# A minibinder for a leucine-binding transcriptional regulator

The target is the leucine-binding, DNA-binding transcriptional dual regulator from Hyphomicrobiales.

Target sequence: MPKLDPMDRRILRELQRDGAIRNDALAEKVGLSPSPTLRRVRALEEAGYVRSYVALLNPDRLGLGVRVLVELRLTVQDRTTLDRFEKQVTAIPEVIECMTVLGDWDYVLTVVARDIEDYQRILLDRIAKLPGVANYKSTLVVREVKRSTELPV

Starting binder: FGDRDPSPIKDIDDRLAYLRAEVADLRRRVAAGREDPDELASEVRWALFSLNLLGRKAKAAGDPDVYAGVVSLVLQGMALLPEAARQS

Computed backbone of the complex, before any changes:
């Protein structure tokens, strides 16, 4: 990976704040002309510093009023069952994060739902029936004090 | 404590040694580059799952040396995951 210079870092910081920024506006913010700015952006993209460009949606406007952290403990005897679990859990649209963890639990999920009743349906009809699930714990998110997609650069 | 010891410590030491060898084997196979990366990633995930289970047993047995071994092997296993899987 090429080393980031200070101008590259400034470009990345601006892109994290507005991925839809026009190249001429980006160039003005970082103090370059548009052509060298575009070349730097393309190089950063090719080097893999920019993973993707996506819109961040407002869940309240979509009627997704609850967010739940779900910890799962699995009892599985073989790799095939674990692979089936991962394939099935990643297919649940309301599960927006699924992470393996080290500790008392095996997986942590983030689940979005319309309300508590909808969450209980998702939990009981889908999540609790996943292969190998032996125990689970639901923790309702009461308030998101901070949630950022920006990385320190 | 040294005779017929049903202690989790003895069993968990053997399990740690087994998983250490498994991770070392996976490292060699990943470096060789001759196998399907998705299949190797599946084996790494299974090893990581097995390591987490061993970590819980080590914690319950009060064995910090085995637990430290688990943490070390988890970090090694994490490094073996395919770059695409880590980026997604």
């Amino acid at each position: 990976m090429p080393k980031l210079d200070p101008m590259d870092r400034r470009i990345l910081r601006e892109l994290q704040r507005d991925g839809a920024i026009r190249n001429d506006a980006l160039a003005e913010k970082v103090g370059l002309s548009p052509s060298p700015t575009l070349r730097r952006v393309r190089a950063l993209e090719e080097a893999g510093y920019v993973r993707s460009y996506v819109a961040l949606l407002n869940p309240d406007r979509l009627g997704l009023g609850v967010r739940v952290l779900v910890e799962l403990r699995l009892t599985v005897q073989d790799r095939t069952t674990l692979d089936r679990f991962e394939k099935q859990v990643t297919a649940i649209p309301e599960v927006i994060e699924c992470m393996t963890v080290l500790g008392d639990w095996d997986y942590v999920l983030t689940v979005v739902a319309r309300d508590i009743e909808d969450y209980q349906r998702i939990l009981l009809d889908r999540i609790a029936k996943l292969p190998g699930v032996a125990n689970y714990k639901s923790t309702l998110v009461v308030r998101e004090v901070k949630r950022s997609t920006e990385l320190p650069v | 404590f040294g005779d017929r010891d049903p202690s989790p410590i003895k069993d968990i030491d053997d399990r740690l040694a087994y998983l250490r060898a498994e991770v070392a084997d996976l490292r060699r196979r990943v470096a060789a580059g001759r196998e399907d990366p998705d299949e190797l990633a599946s084996e790494v995930r299974w090893a990581l799952f097995s390591l987490n289970l061993l970590g819980r047993k080590a914690k319950a047995a009060g064995d910090p040396d085995v637990y430290a071994g688990v943490v070390s092997l988890v970090l090694q296993g994490m490094a073996l995951l395919p770059e695409a899987a880590r980026q997604s």

Every structure and outcome here reflects a computational model's view of the interface, and none is a laboratory measurement.

## The binder's second helix

The first mutant changes S to Y at position 42, R to Y at 45, F to S at 49 and Y to V at 67. Binder S42 hydrogen-bonds to target R79 and D83, R45 forms salt bridges with target D83 and E86, F49 rests against target L74, V76, L82 and D106, and Y67 grazes target L102. This mutant is predicted to bind far worse. No reliable pose emerges, plausibly because a small polar serine cannot cover the hydrophobic patch beneath F49, though the other substitutions may contribute.

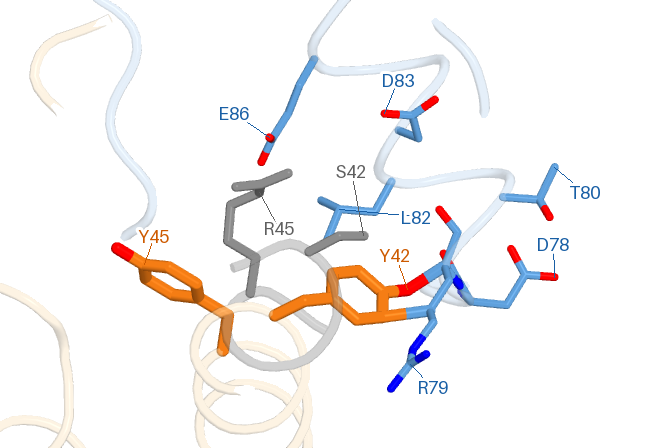
S to Y at position 42 and R to Y at 45 near target R79, D83 and E86, with old side chains gray, new ones orange and target residues blue. These views use one predicted model apiece and draw its polar contacts as dashes; a bond that most other predictions lack is treated as absent in the text.

Next come W to V at position 46, F to L at 49, V to L at 74 and Q to E at 87. Beside binder F49, W46 lies across target V76 to R79 and L82, while V74 and Q87 brush target L102 and R51, respectively. The set seems to hurt predicted binding badly. The binder's placement becomes uncertain, suggesting that smaller aliphatic groups cannot replace the broad aromatic rings.

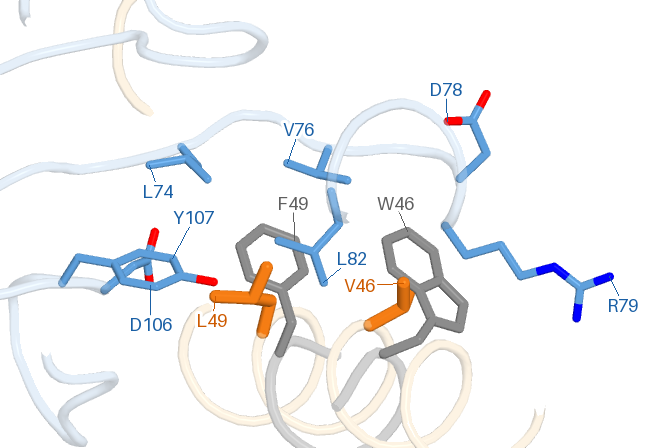
W to V at position 46 and F to L at 49, beside target L74, V76, R79 and L82.

Another mutant carries S to D at position 42, E to A at 43, W to L at 46 and N to I at 52. Binder S42, E43 and W46 all meet target R79. Binder N52 touches target L102 and hydrogen-bonds to D106 and the backbone of V101, G103 and W105. Compared with the parent sequence, still the starting design, it shows a large loss of predicted affinity. No dependable complex results, perhaps partly because isoleucine cannot make the amide's hydrogen bonds.

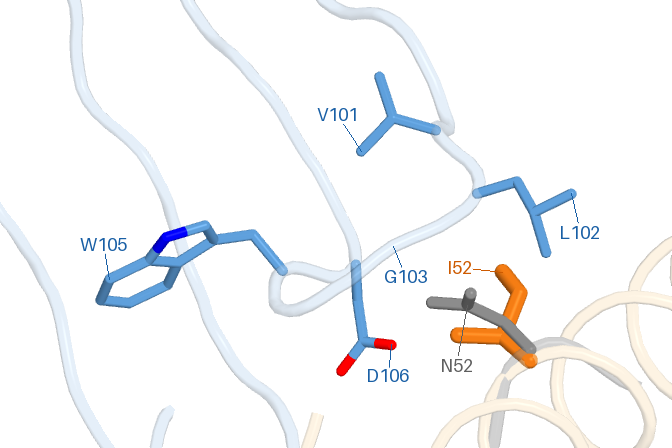
N to I at position 52, laid onto the parent's pose beside target V101, G103, W105 and D106.

The next substitutions are E to R at position 39, R to N at 45, R to Q at 56 and Q to I at 87. Binder E39 pairs with target R79, and R45 with target D83 and E86. Binder R56 pairs with target D106 while lying against G103, D104 and the like-charged R73. The modelled interface binds about the same, and the parent sequence is kept.

Binder N45 hydrogen-bonds to target E86, Q56 to the backbone of target G103 and D104, and R4 to that of target L74. Binder R39 sits against target R79, I87 makes no lasting contact, and N52 loses its bond to target V101. Either the salt bridges matter little or the new hydrogen bonds compensate.

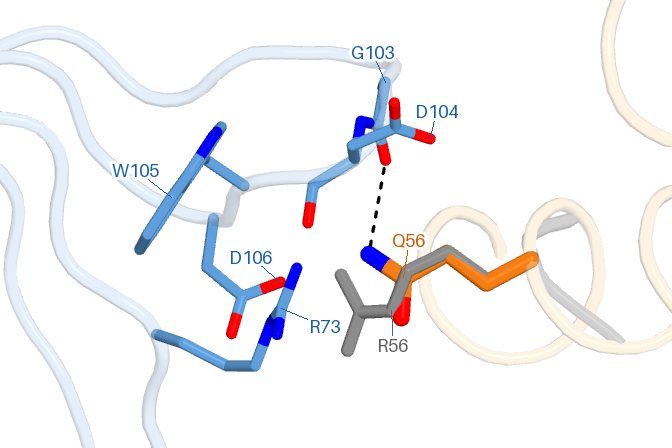
R to Q at position 56, with target R73, G103, D104 and D106.

E to L at position 43, F to N at 49, N to Q at 52 and R to K at 86 follow. Binder R86 has no regular partner, while the others meet target R79, the hydrophobic patch and the loop around G103. These substitutions appear very damaging to computed binding. The pose is unresolved; a polar group over the patch and an overlong amide at the loop are both plausible causes.

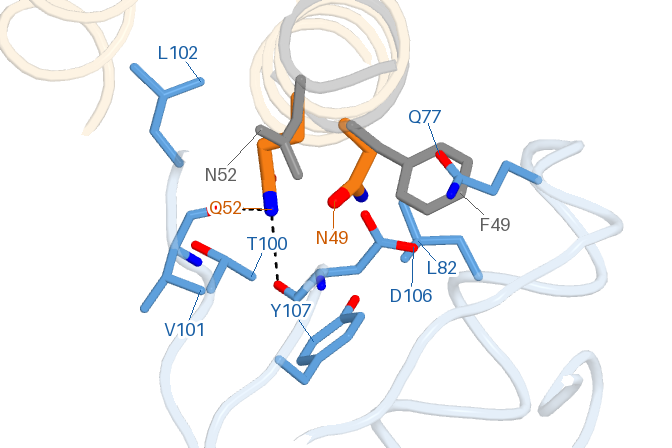
N to Q at position 52 and F to N at 49, near target L82, V101, L102 and D106.

## Around target L102 and R79

The next mutant has I to M at position 12, G to L at 55 and P to S at 64, all sites without steady target contact. Relative to the parent sequence, it shows a gain in predicted affinity, and all three substitutions carry forward. Binder L55 and V74 now both press against target L102, while M12 and S64 stay uninvolved. Burial of that target leucine is the likeliest explanation, although position 55 is not tested alone.

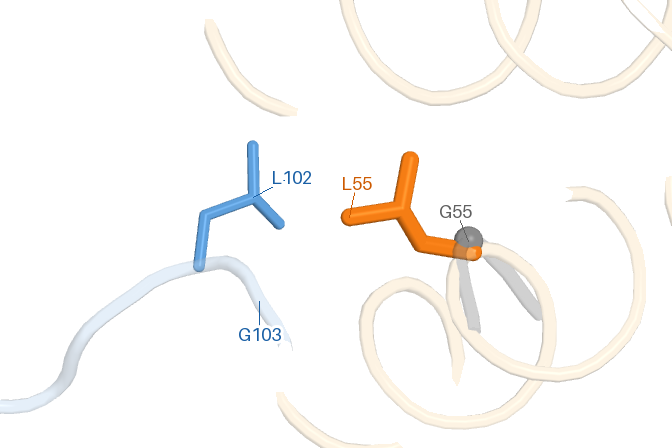
G to L at position 55, beside target L102 and G103.

On this background come E to K at position 39, R to M at 45, L to E at 55 and R to E at 56. The old residues supply salt bridges to target R79, D83, E86 and D106, and the cover for L102. The mutant is expected to bind far worse. Binder E56 pairs with target R73 and M45 touches target E86, but K39 disengages and E55 only skims target G103. Binder S42, W46 and N52 also lose contacts. The new ion pair probably cannot repay these losses, particularly with added acids near target D104 and D106.

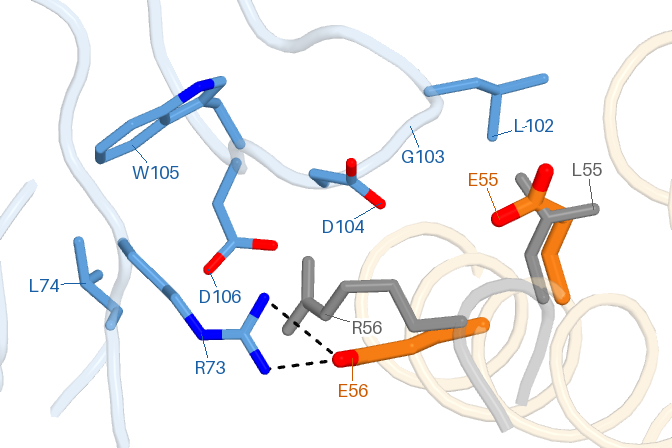
R to E at position 56 and L to E at 55, with target R73, L102, D104 and D106.

S to E at position 42, E to Q at 43, R to Y at 45 and W to H at 46 alter the cluster facing target R79, L82, D83 and E86. Together they seem to weaken predicted binding severely. The model finds no convincing arrangement, possibly because histidine offers less surface than tryptophan and E42 would repel target D83.

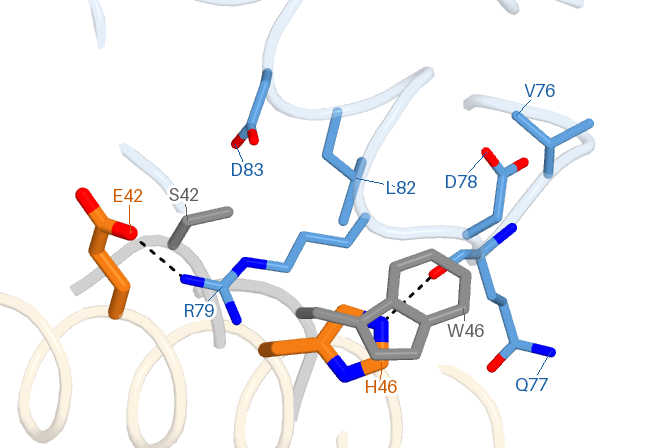
W to H at position 46 and S to E at 42, near target V76, R79, L82 and D83.

E to Q at position 43 returns, now with S to N at 50, M to R at 78 and Q to R at 87. Of these binder residues, only E43 steadily touches the target, at R79. Computed affinity rises over the parent sequence, and this mutant takes its place. Q43 keeps the same contact and the others make none, so the contacts do not explain the gain.

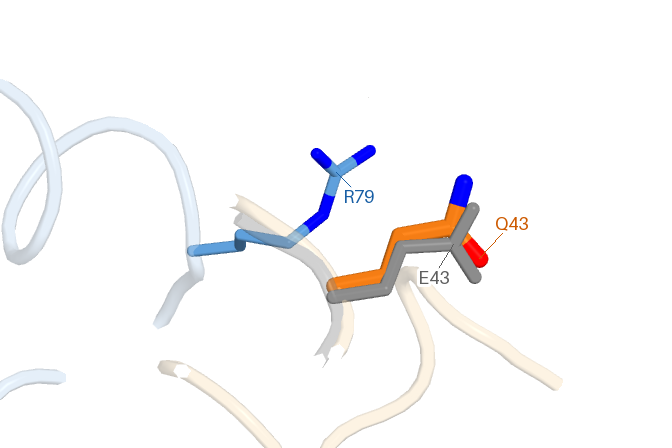
E to Q at position 43, beside target R79.

The following mutant combines E to A at position 39, F to A at 49, L to I at 55 and K to N at 59. Binder E39 and K59 pair with target R79 and D104, respectively, F49 covers the hydrophobic patch, and L55 meets target L102. The modelled interface binds much worse. No trustworthy pose remains, and the gap left by the phenyl ring is a likely contributor.

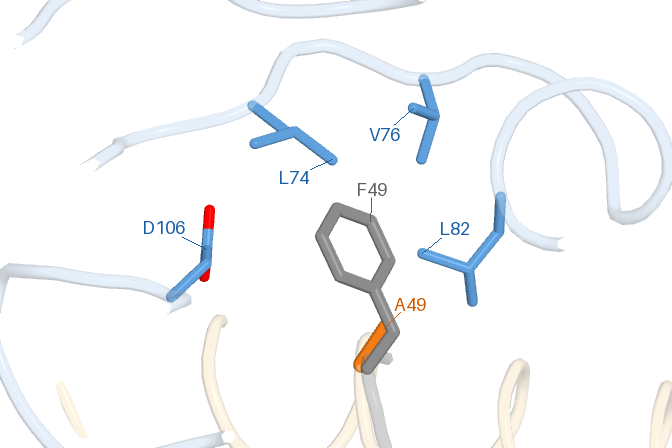
F to A at position 49, facing target L74, V76, L82 and D106.

Next are E to M at position 22, D to E at 38, Q to Y at 43 and P to K at 82. Only Q43 has a consistent partner, target R79. The combination seems to help predicted binding and becomes the parent sequence. Binder Y43 both lies against target R79 and hydrogen-bonds to it, and binder D5 reaches target Q77, while the salt bridges of E39 and K59 lapse. Tyrosine's flat ring and hydroxyl suit an arginine and may account for the gain, though the other substitutions could share in it.

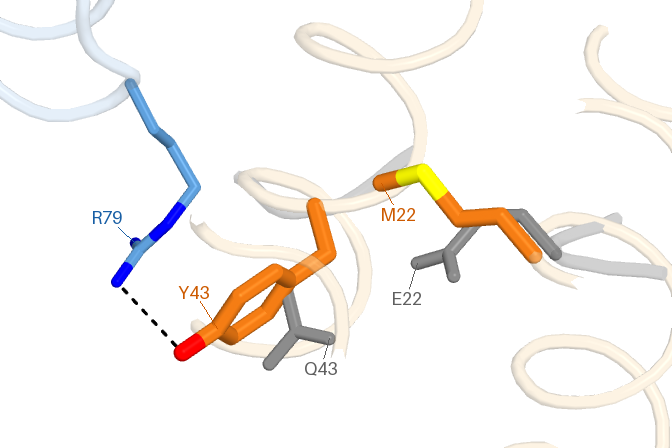
Q to Y at position 43 and E to M at 22, with target R79.

## The target loop from V101 to W105 and its neighbours

D to N at position 3, S to E at 42, R to F at 56 and V to L at 74 come next. Binder D3 pairs with target R79, S42 bonds to target R79 and D83, R56 holds the loop and target D106, and V74 touches target L102. Against the parent sequence, predicted affinity falls steeply. The complex is too uncertain to read, but lost charge pairs and an acid beside target D83 could each be costly.

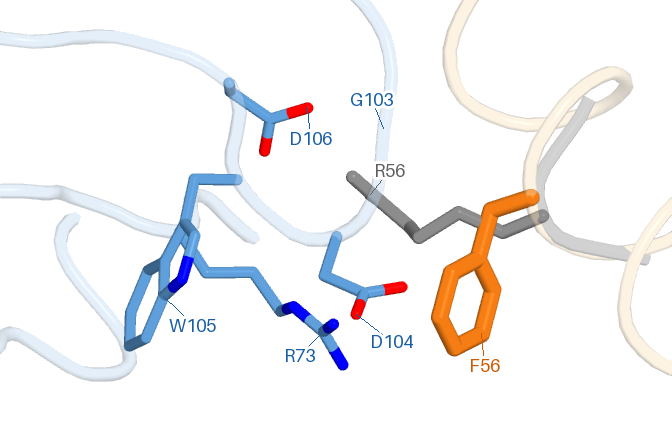
R to F at position 56, overlaid on the parent's pose near target R73, D104 and D106.

Another mutant has W to N at position 46, L to M at 55, R to K at 56 and V to Y at 74. Binder W46 spans target V76 to R79, and the others line the loop around target L102 and G103. It is predicted to bind far worse. No settled pose is found; removal of the large indole ring is a reasonable suspect among several.

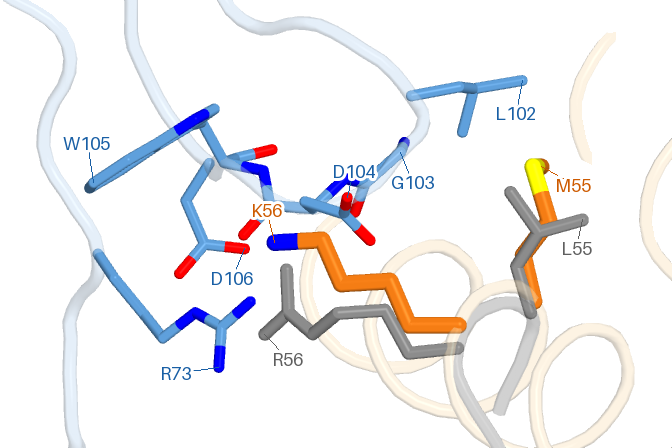
R to K at position 56 and L to M at 55, placed on the parent's pose beside target R73, L102 and D106.

R to H at position 45, W to F at 46, L to M at 55 and R to D at 56 replace residues touching target E86, L82, L102 and D106, respectively, among others. The set appears to harm modelled binding greatly. Placement is again unreliable. Keeping an aromatic ring at 46 is not enough here, perhaps because D56 would face the target's acidic D104 and D106.

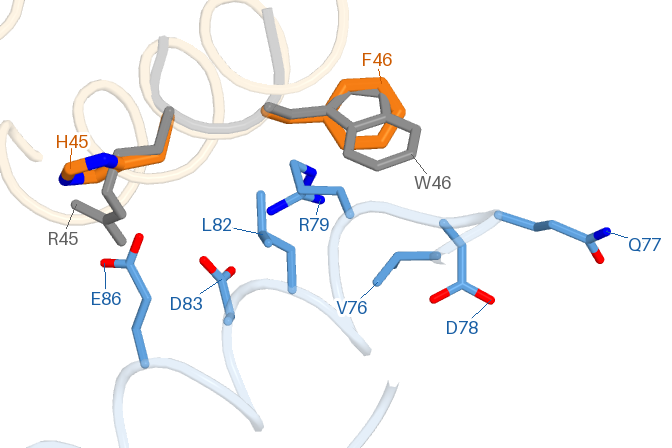
W to F at position 46 and R to H at 45, laid onto the parent's pose near target R79, L82, D83 and E86.

The next mutant carries Y to F at position 43, R to L at 56 and V to L at 74. Binder Y43 hydrogen-bonds to target R79, R56 bonds to target D106 and the G103 backbone, and V74 meets target L102. Compared with the parent sequence, it shows a large loss of expected affinity.

Binder F43 still touches target R79, L56 target G103 and D104, and L74 target L102. The polar bonds from positions 43 and 56 are gone, although binder E39 regains its salt bridge. Nonpolar contact alone seems insufficient at one or both sites, but the larger residue at 74 may also cost something.

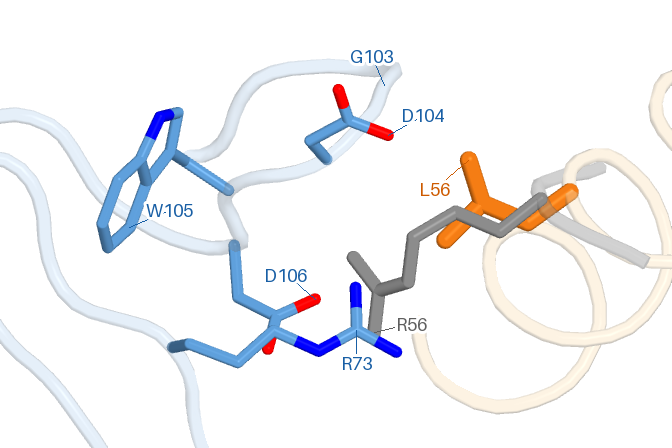
R to L at position 56, with target R73, G103, D104 and D106.

S to E at position 42, R to K at 45, N to D at 52 and L to F at 55 follow. Binder S42 and R45 share target D83, while N52 and L55 engage the loop. The computed interface binds much worse. It yields no credible pose. Aspartate has asparagine's shape but cannot donate its hydrogen bonds and may repel target D106, as E42 may repel target D83.

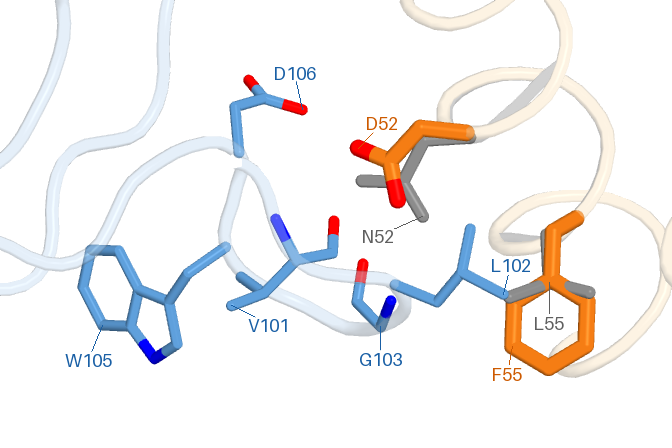
N to D at position 52 and L to F at 55, set on the parent's pose beside target V101, L102, G103 and D106.

Y to Q at position 43, N to S at 50, L to G at 55 and R to M at 78 restore earlier residues. Binder Y43 meets target R79 and L55 meets target L102, while the other two lack steady partners. The reversion seems to hurt predicted binding. Binder Q43 touches target R79 without a hydrogen bond, though E39 pairs with it again. Target L102 loses both binder L55 and V74, and binder R56 loses its bond to target G103. This supports roles for Y43 and L55 without separating them.

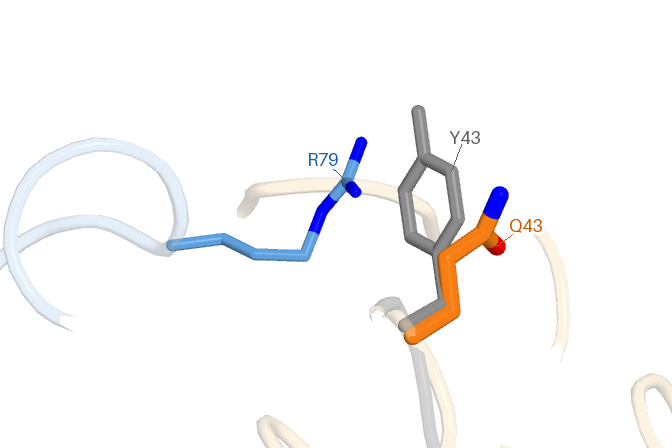
Y to Q at position 43, beside target R79.

## The interface as a whole

The best design is the mutant that introduces Y43, with predicted binding far better than that of the starting binder. It carries M12, M22, E38, Y43, N50, L55, S64, R78, K82 and R87.

Final binder: FGDRDPSPIKDMDDRLAYLRAMVADLRRRVAAGREDPEELASYVRWALFNLNLLLRKAKAAGDSDVYAGVVSLVLQGRALLKEAARRS

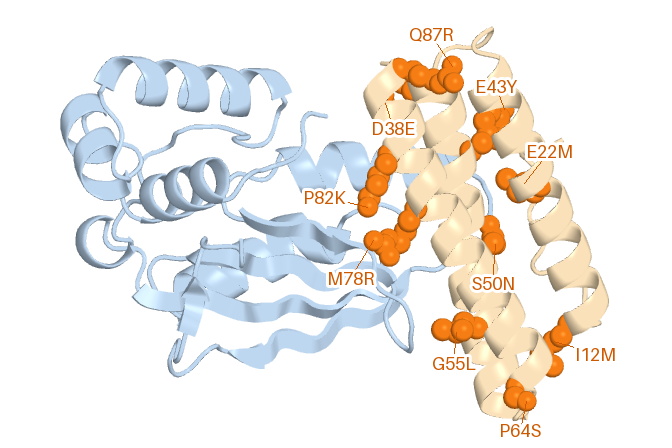
The final complex, with the target pale blue, the binder pale orange and side chains that differ from the start as orange spheres.

The predictions favor a binder helix with large aromatics, W46 and F49, over target L74, V76 and L82. They also favor a small hydrogen-bonding residue at position 42 beside target R79 and D83, and asparagine at 52 for the loop backbone and target D106. Around this core, the preferred design places tyrosine at 43 against target R79 and covers target L102 with leucine at 55 and valine at 74.

Positions 45 and 56 appear to suit hydrogen-bond donors. Arginine serves at both, and neutral amides are tolerated in one combination, while the salt bridges from positions 39 and 59 look dispensable.

The predictions disfavor smaller residues at 46 and 49, acids at 42, 52, 55 or 56, and a purely nonpolar side chain at 56. Because every mutant changes several residues, each of these preferences is an inference from combinations.